# Side-chain replacements in a nanobody against an LXG domain-containing protein

The target is an LXG domain-containing protein from Eubacteriales: MIKKNLKEAIEAISKVTNLFYQNKTEEGYKELENTLIVLNNTTSAISDQAQNGDETIVDQVKLNEILMQAMKALEIGDTILFSDIFEYELKELFTEAINADIL

The starting nanobody, numbered sequentially like the target: QVQLQESGGGSVQAGGSLKLSCAASGRNIFLFTIGWFRQAPGQDREFVATIRASGRTEYADSVKGRFTISRDNAKNTGYLQMNSLKPEDTAVYYCAASLGGARGDESDYAYWGQGTQVTVSS

Predicted complex (target, then binder):
């Protein structure tokens, strides 16, 4: 179920952003490798849901825009900006999707 | 599922330059690690370069200072700029992609292109 993937992604986001906010930069980059695996699984599940004609609960256009902005922050080494995008845009997108489906 | 297609191969004299492209389709690859490998006749496939989603790069010793891996996530494409080419760079070059974590080990890569021939004449 896609909600399980979304919850795992939210946890992974928090784990990596907490490390970067604490200035544990190398630990953050090490954790980021796991975070990217989880996010790849999550984005694959979202894409499969859409391709199968199922009702999707995550806006893929917005998701891709958020992820692109976050990767641009990493390209310039700005791990705090990356973490802000992950914490306040990406995590919020997934949280809203989970909460909207509960009703 | 991701499909990768290399382009930009060809023949060049020693000292010349080529730029390879790896166009991806099926899914956005900006969370993936992109790798380049090569295989000369009668040899095992060998690691050339990798670029992680974070932008961090690694290179085989034999190409350091001559080759530059890059990516353009907006175009869903990876690149390998090859300068100061030598006859020993002659090989089929393969683009590969992994779901994070991958290094110089080809077993870490889930998706592979068909390869593009690079031939360097003396």
């Amino acid at each position: 179920m896609i909600k399980k993937n979304l919850k795992e992604a939210i946890e992974a986001i928090s784990k990596v952003t907490n490390l970067f906010y604490q200035n544990k930069t190398e630990e953050g980059y090490k954790e980021l490798e796991n975070t990217l695996i989880v996010l790849n699984n999550t984005t694959s599940a979202i894409s499969d849901q859409a391709q199968n004609g199922d009702e999707t609960i995550v806006d893929q256009v917005k998701l891709n825009e958020i992820l692109m902005q976050a990767m641009k922050a990493l390209e310039i080494g700005d791990t705090i900006l990356f973490s802000d995008i992950f914490e306040y845009e990406l995590k919020e997108l997934f949280t809203e999707a989970i909460n909207a489906d509960i009703l | 599922q991701v499909q990768l297609q290399e382009s930009g191969g060809g023949s060049v004299q020693a000292g010349g330059s080529l730029k390879l492209s790896c166009a991806a389709s099926g899914r956005n690859i900006f969370l993936f690690t992109i790798g380049w490998f090569r295989q000369a006749p009668g040899q095992d496939r060998e690691f050339v370069a990798t670029i992680r989603a974070s932008g961090r790069t690694e290179y085989a010793d034999s190409v350091k200072g001559r080759f530059t891996i890059s990516r353009d996530n907006a175009k869903n494409t990876g690149y390998l700029q090859m300068n100061s080419l030598k006859p020993e760079d002659t090989a089929v070059y393969y683009c590969a992609a992994s779901l994070g974590g991958a290094r110089g080990d080809e077993s870490d890569y889930a998706y592979w292109g068909q390869g593009t021939q690079v031939t360097v004449s003396s």

All structures and binding effects here come from computation, not from measurement.

1. When you put G55R into the binder, predicted affinity holds about level. Gly55 in CDR2 has no persistent contact, whereas arginine forms a salt bridge with target Glu75. Elsewhere, binder Arg27 gains a hydrogen bond to the backbone of target Asn40, and framework Asn73 loses touch with target Met68. These changes may cancel, and the starting design remains the baseline.

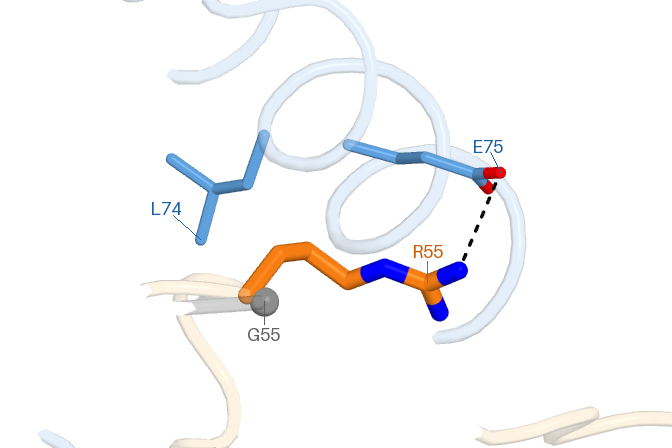
G55R beside target Leu74 and Glu75, with the old side chain gray, the new one orange and target residues blue. In every panel, a dashed line is a polar contact in that particular model; the text goes by what most predictions agree on, which may be fewer bonds.

2. Binding is evaluated for L31N, which is predicted to hurt it badly. Leu31 in CDR1 lies against target Leu39, Asn40, Leu67 and Met71, and its backbone hydrogen-bonds to Asn40. With asparagine, the binder cannot be placed reliably. An amide probably pays to shed its water in this largely hydrophobic patch and gets little back, so Leu31 stays.

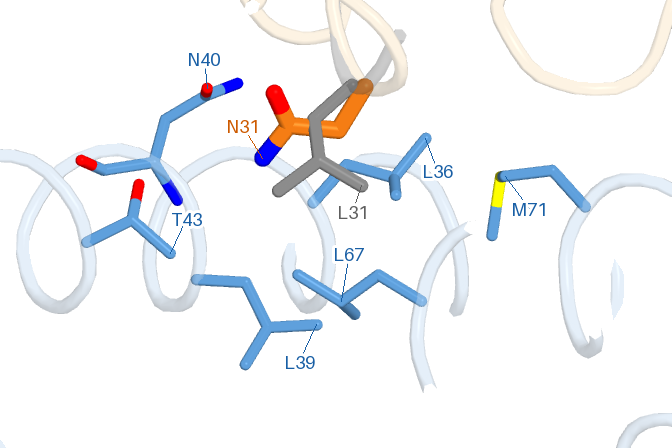
L31N, overlaid on the earlier design's pose, among target Leu39, Asn40, Leu67 and Met71.

3. For the R52G variant, we'd expect weaker binding than the baseline's. Arg52 in CDR2 rests against target Glu33 and forms a salt bridge with it. Glycine offers neither charge nor reach, which likely explains the loss, although its pose is too uncertain to read. We keep the arginine.

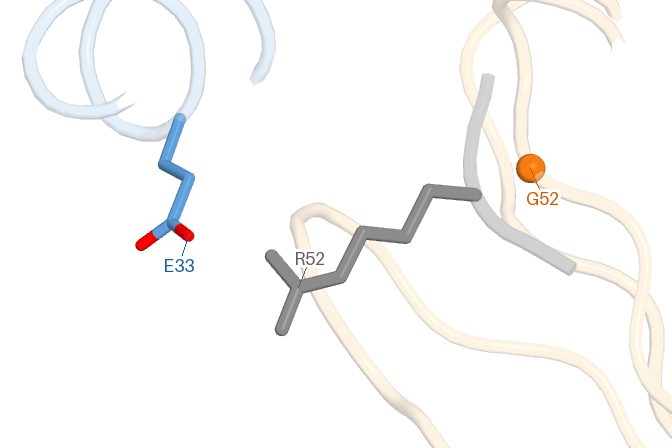
R52G near target Glu33.

4. Next is R56T, and the resulting binder is modelled as looser than the baseline. Arg56, also in CDR2, pairs with target Glu26 and leans on the ring of target Tyr29. Short, neutral threonine presumably cannot do both jobs, and no dependable pose emerges. The baseline stands.

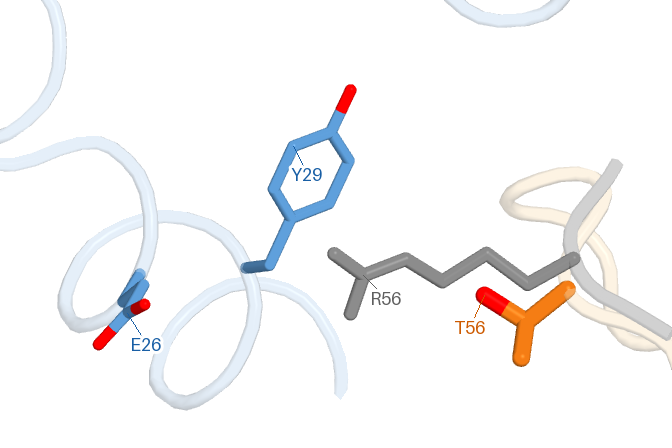
R56T near target Glu26 and Tyr29.

5. Upon R27H/A53W, the complex is predicted to form far less readily. Arg27 in CDR1 hydrogen-bonds to target Ser44, while Ala53 in CDR2 just grazes target Leu36 and Met71. Histidine may fall short, or tryptophan may be too bulky, but with two replacements and no trustworthy pose we cannot say which. Neither is kept.

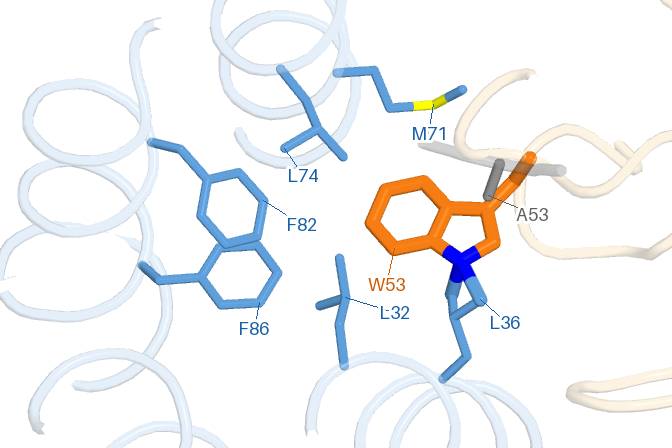
A53W among target Leu32, Leu36, Met71, Leu74, Phe82 and Phe86.

6. Swapping in L31F should, by prediction, leave the nanobody a stronger binder. Phenylalanine keeps leucine's contacts with target Leu39, Asn40 and Leu67 and adds Leu36 and Thr43, while giving up Met71 and the backbone hydrogen bond. Binder Arg27 gains a hydrogen bond to target Asn40, though binder Phe30 and Asn73 lose target Asn64 and Met68, respectively. Taken with round 2, this suggests that the patch rewards a broad nonpolar side chain. This variant becomes the baseline.

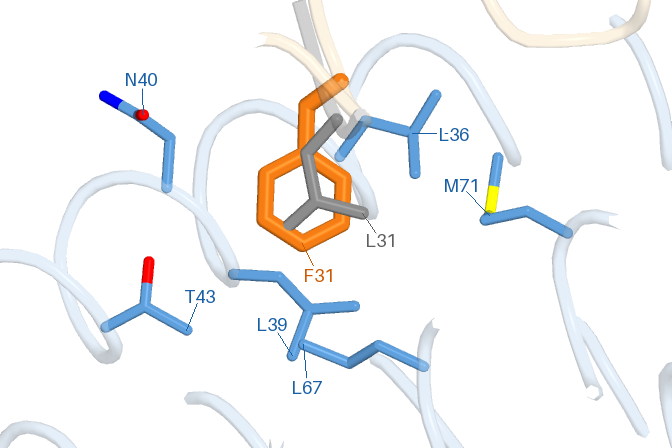
L31F among target Leu36, Leu39, Asn40, Thr43, Leu67 and Met71.

7. When you put N28P/F30V into CDR1, computed affinity rises. Asn28 only brushes target Asn64, and proline has no lasting contact. Position 30 trades target Leu67 and Met68 for Met71, while binder Arg27 settles against target Ser44 and binder Asn73 regains target Met68. Proline may stiffen the loop, or valine may let it seat better; the pair does not separate these effects. Both are carried forward.

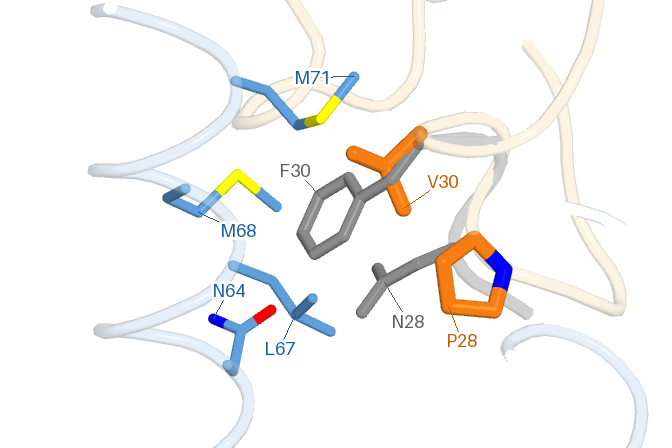
F30V and N28P near target Asn64, Leu67, Met68 and Met71.

8. We evaluate R56S/G100A, which is predicted to hurt binding severely. Serine removes the arginine that engages target Glu26 and Tyr29, and alanine adds a methyl group where Gly100 in CDR3 skims target Glu33 and Ile37. The pose is unresolved. Round 4 makes the lost arginine a likely contributor, though alanine may add to the cost. Both are dropped.

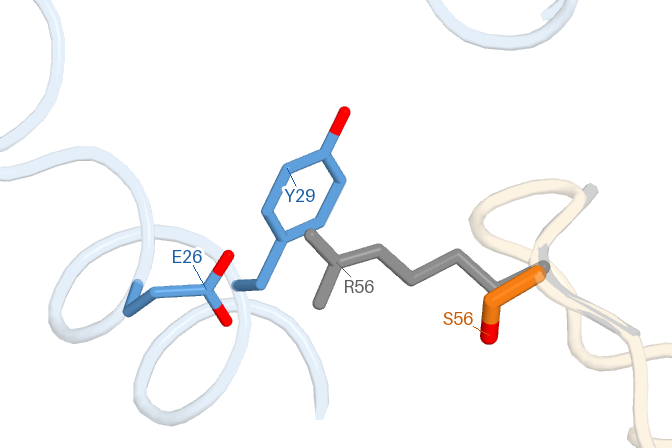
R56S, overlaid on the earlier design's pose, near target Glu26 and Tyr29.

9. For R27F/S54L, we'd expect much weaker binding than the baseline's. Arg27 now hydrogen-bonds to target Thr43 and Ser44, which a phenylalanine side chain cannot do. Ser54 in CDR2 sits against target Tyr29 and Leu74, where leucine might be crowded. No convincing pose is available to distinguish these explanations, and the baseline is unchanged.

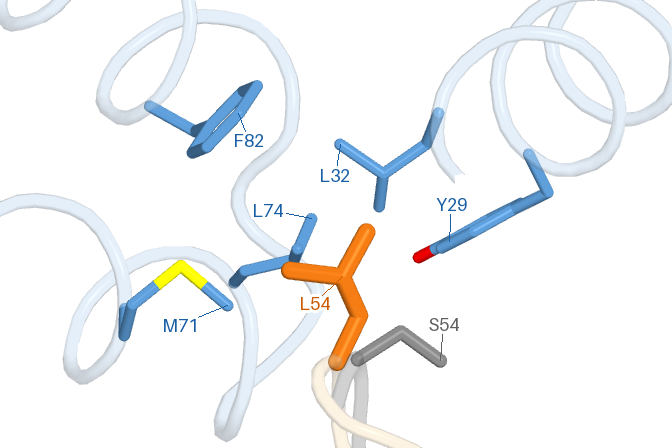
S54L, overlaid on the earlier design's pose, among target Tyr29, Leu32, Met71, Leu74 and Phe82.

10. With L99E, the resulting binder is modelled as far looser than the baseline. Leu99 in CDR3 lies against target Asn40, and the glutamate variant has no well-defined placement. In this setting, a carboxylate may be too costly to desolvate. Leucine is retained.

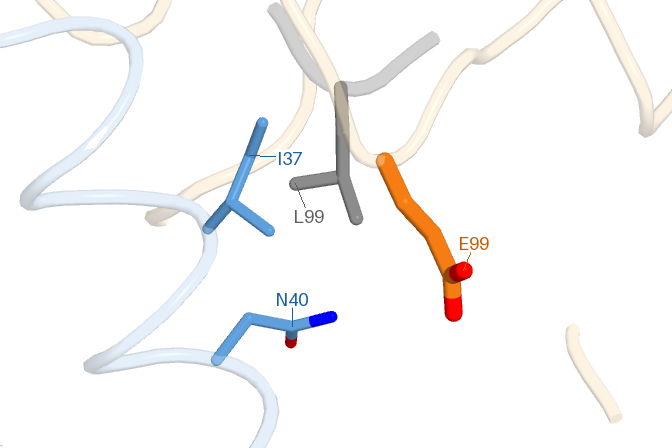
L99E near target Ile37 and Asn40.

11. Upon L99Y/G100Y, the complex is expected to form much less readily. Two large rings replace a leucine touching target Asn40 and a glycine at the edge of target Glu33 and Ile37. Crowding is plausible, but the binding geometry is too uncertain to confirm it. Neither tyrosine is kept.

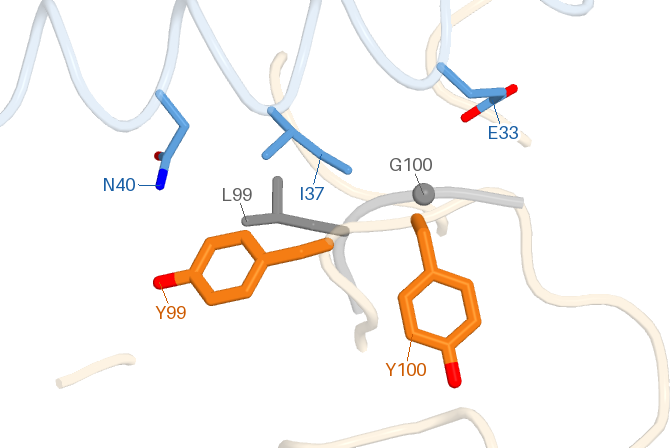
G100Y and L99Y, overlaid on the earlier design's pose, near target Glu33, Ile37 and Asn40.

12. Swapping in R56P/G101A leaves a weaker binder in the prediction. Proline loses the arginine's hold on target Glu26 and Tyr29. In CDR3, the backbone hydrogen bond from Gly101 to target Glu33 gives way to a glancing contact from alanine. Binder Ser54 leaves target Tyr29 to hydrogen-bond with Glu33, and binder Val30 picks up target Met68, but apparently these do not compensate. The baseline stays.

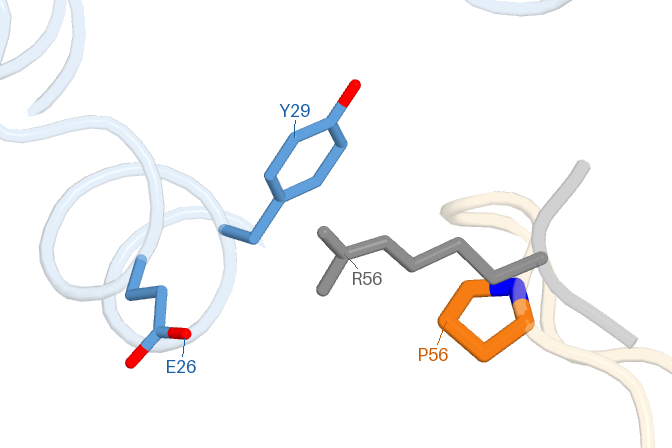
R56P near target Glu26 and Tyr29.

13. When you put F32Y/L99E into the binder, predicted affinity rises. Phe32 in CDR1 makes only marginal contact with target Asn40, whereas tyrosine lies against it and hydrogen-bonds to it. Glu99 also hydrogen-bonds to Asn40, replacing leucine's nonpolar contact, while binder Arg27 loses its bond to target Ser44. L99E alone was strongly unfavorable in round 10, so its effect seems to depend on Tyr32, perhaps through a shared polar network around the target's amide. F32Y is not tested alone on this baseline, and both replacements are carried forward.

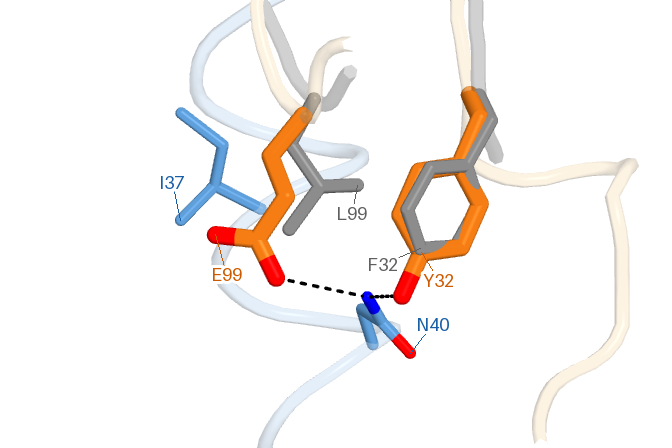
L99E and F32Y near target Ile37 and Asn40.

14. Binding is evaluated for F31L/E99L, which is predicted to hurt it greatly. Leu31 keeps target Leu39, Asn40 and Leu67 but loses Thr43, and Leu99 touches Asn40 without a hydrogen bond. Binder Arg27 exchanges its bond to the Asn40 backbone for one to target Ser44, and binder Val30 adds target Leu67 and Met68. The loss agrees with round 6 and suggests that Tyr32 cannot carry the interface by itself, though the cost cannot be divided between the two reversions. Phe31 and Glu99 remain.

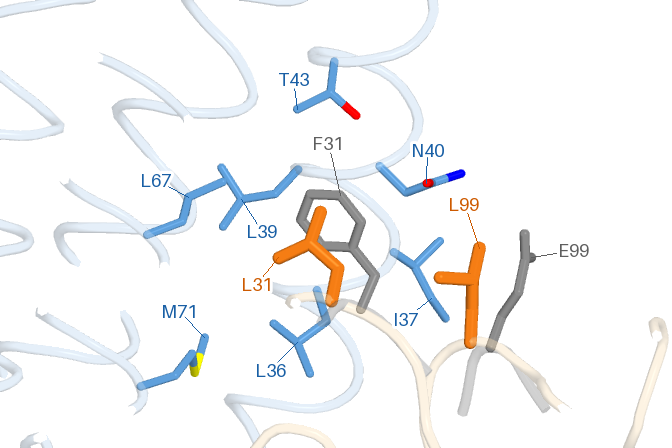
F31L and E99L among target Leu36, Ile37, Leu39, Asn40, Thr43, Leu67 and Met71.

15. For R27K/G100S, we'd expect binding far weaker than the baseline's. Arg27 hydrogen-bonds to target Thr43 and to both the side chain and backbone of Asn40, and it rests against Ser44. Lysine keeps the charge but bonds only to Ser44. Position 100 shifts its faint contact from target Ile37 to Glu33, and binder Val30 gains target Met68. The branched guanidinium group probably matters, although serine may share the blame. Neither replacement is kept.

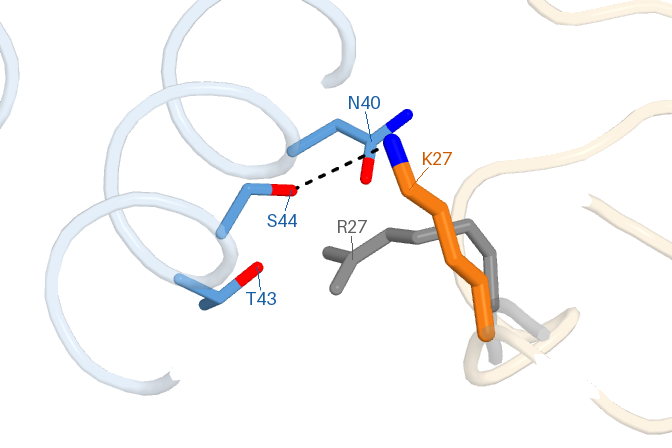
R27K near target Asn40, Thr43 and Ser44.

16. With V30L, the resulting binder is modelled as tighter than the baseline. Valine reaches target Met71, and the longer leucine keeps that contact while adding Leu67. It likely covers more of this hydrophobic surface, and it is adopted.

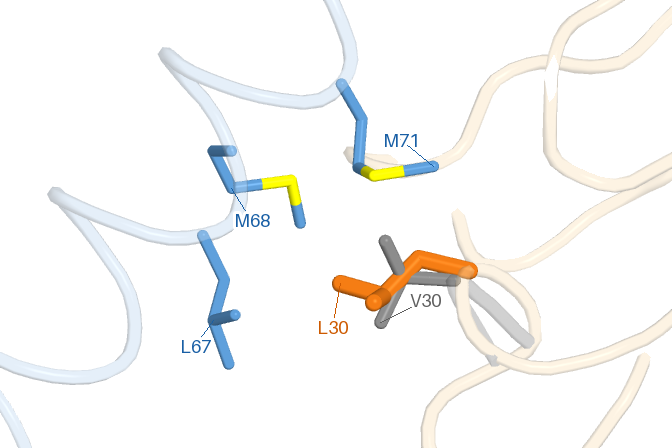
V30L near target Leu67, Met68 and Met71.

The best design overall is the one from round 16, carrying N28P/F30L/L31F/F32Y/L99E. It is predicted to bind far better than the starting nanobody, and its interface is modelled with confidence.

Its sequence is: QVQLQESGGGSVQAGGSLKLSCAASGRPILFYTIGWFRQAPGQDREFVATIRASGRTEYADSVKGRFTISRDNAKNTGYLQMNSLKPEDTAVYYCAASEGGARGDESDYAYWGQGTQVTVSS

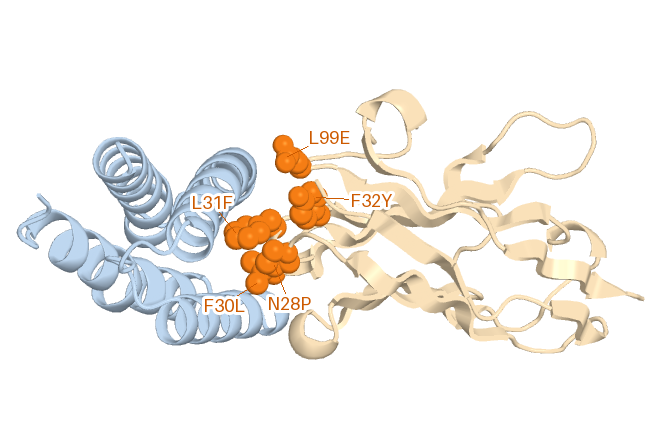
The whole final complex, with the target pale blue, the binder pale orange and side chains that differ from the start as orange spheres.

On this helical target, the predictions favor nonpolar side chains in CDR1 beside a polar network. Binder Phe31 covers target Leu36, Leu39, Asn40, Thr43 and Leu67, while binder Leu30 covers Leu67 and Met71, and framework Asn73 meets Met68. Target Asn40 is the polar hub, hydrogen-bonding to binder Arg27, Tyr32 and Glu99. In CDR2, the predictions favor long, positive side chains: Arg52 for target Glu33, and Arg56 for target Glu26 and Tyr29, with the small Ser54 alongside.

They argue against a small polar residue at binder position 31, removing the arginine at 52 or 56, and introducing Glu99 without Tyr32. Replacing Arg27 or Gly100, or enlarging 53, 54 or 101, also looks risky, though those changes were only seen in pairs. An extra salt bridge, such as the one to target Glu75, need not improve predicted binding.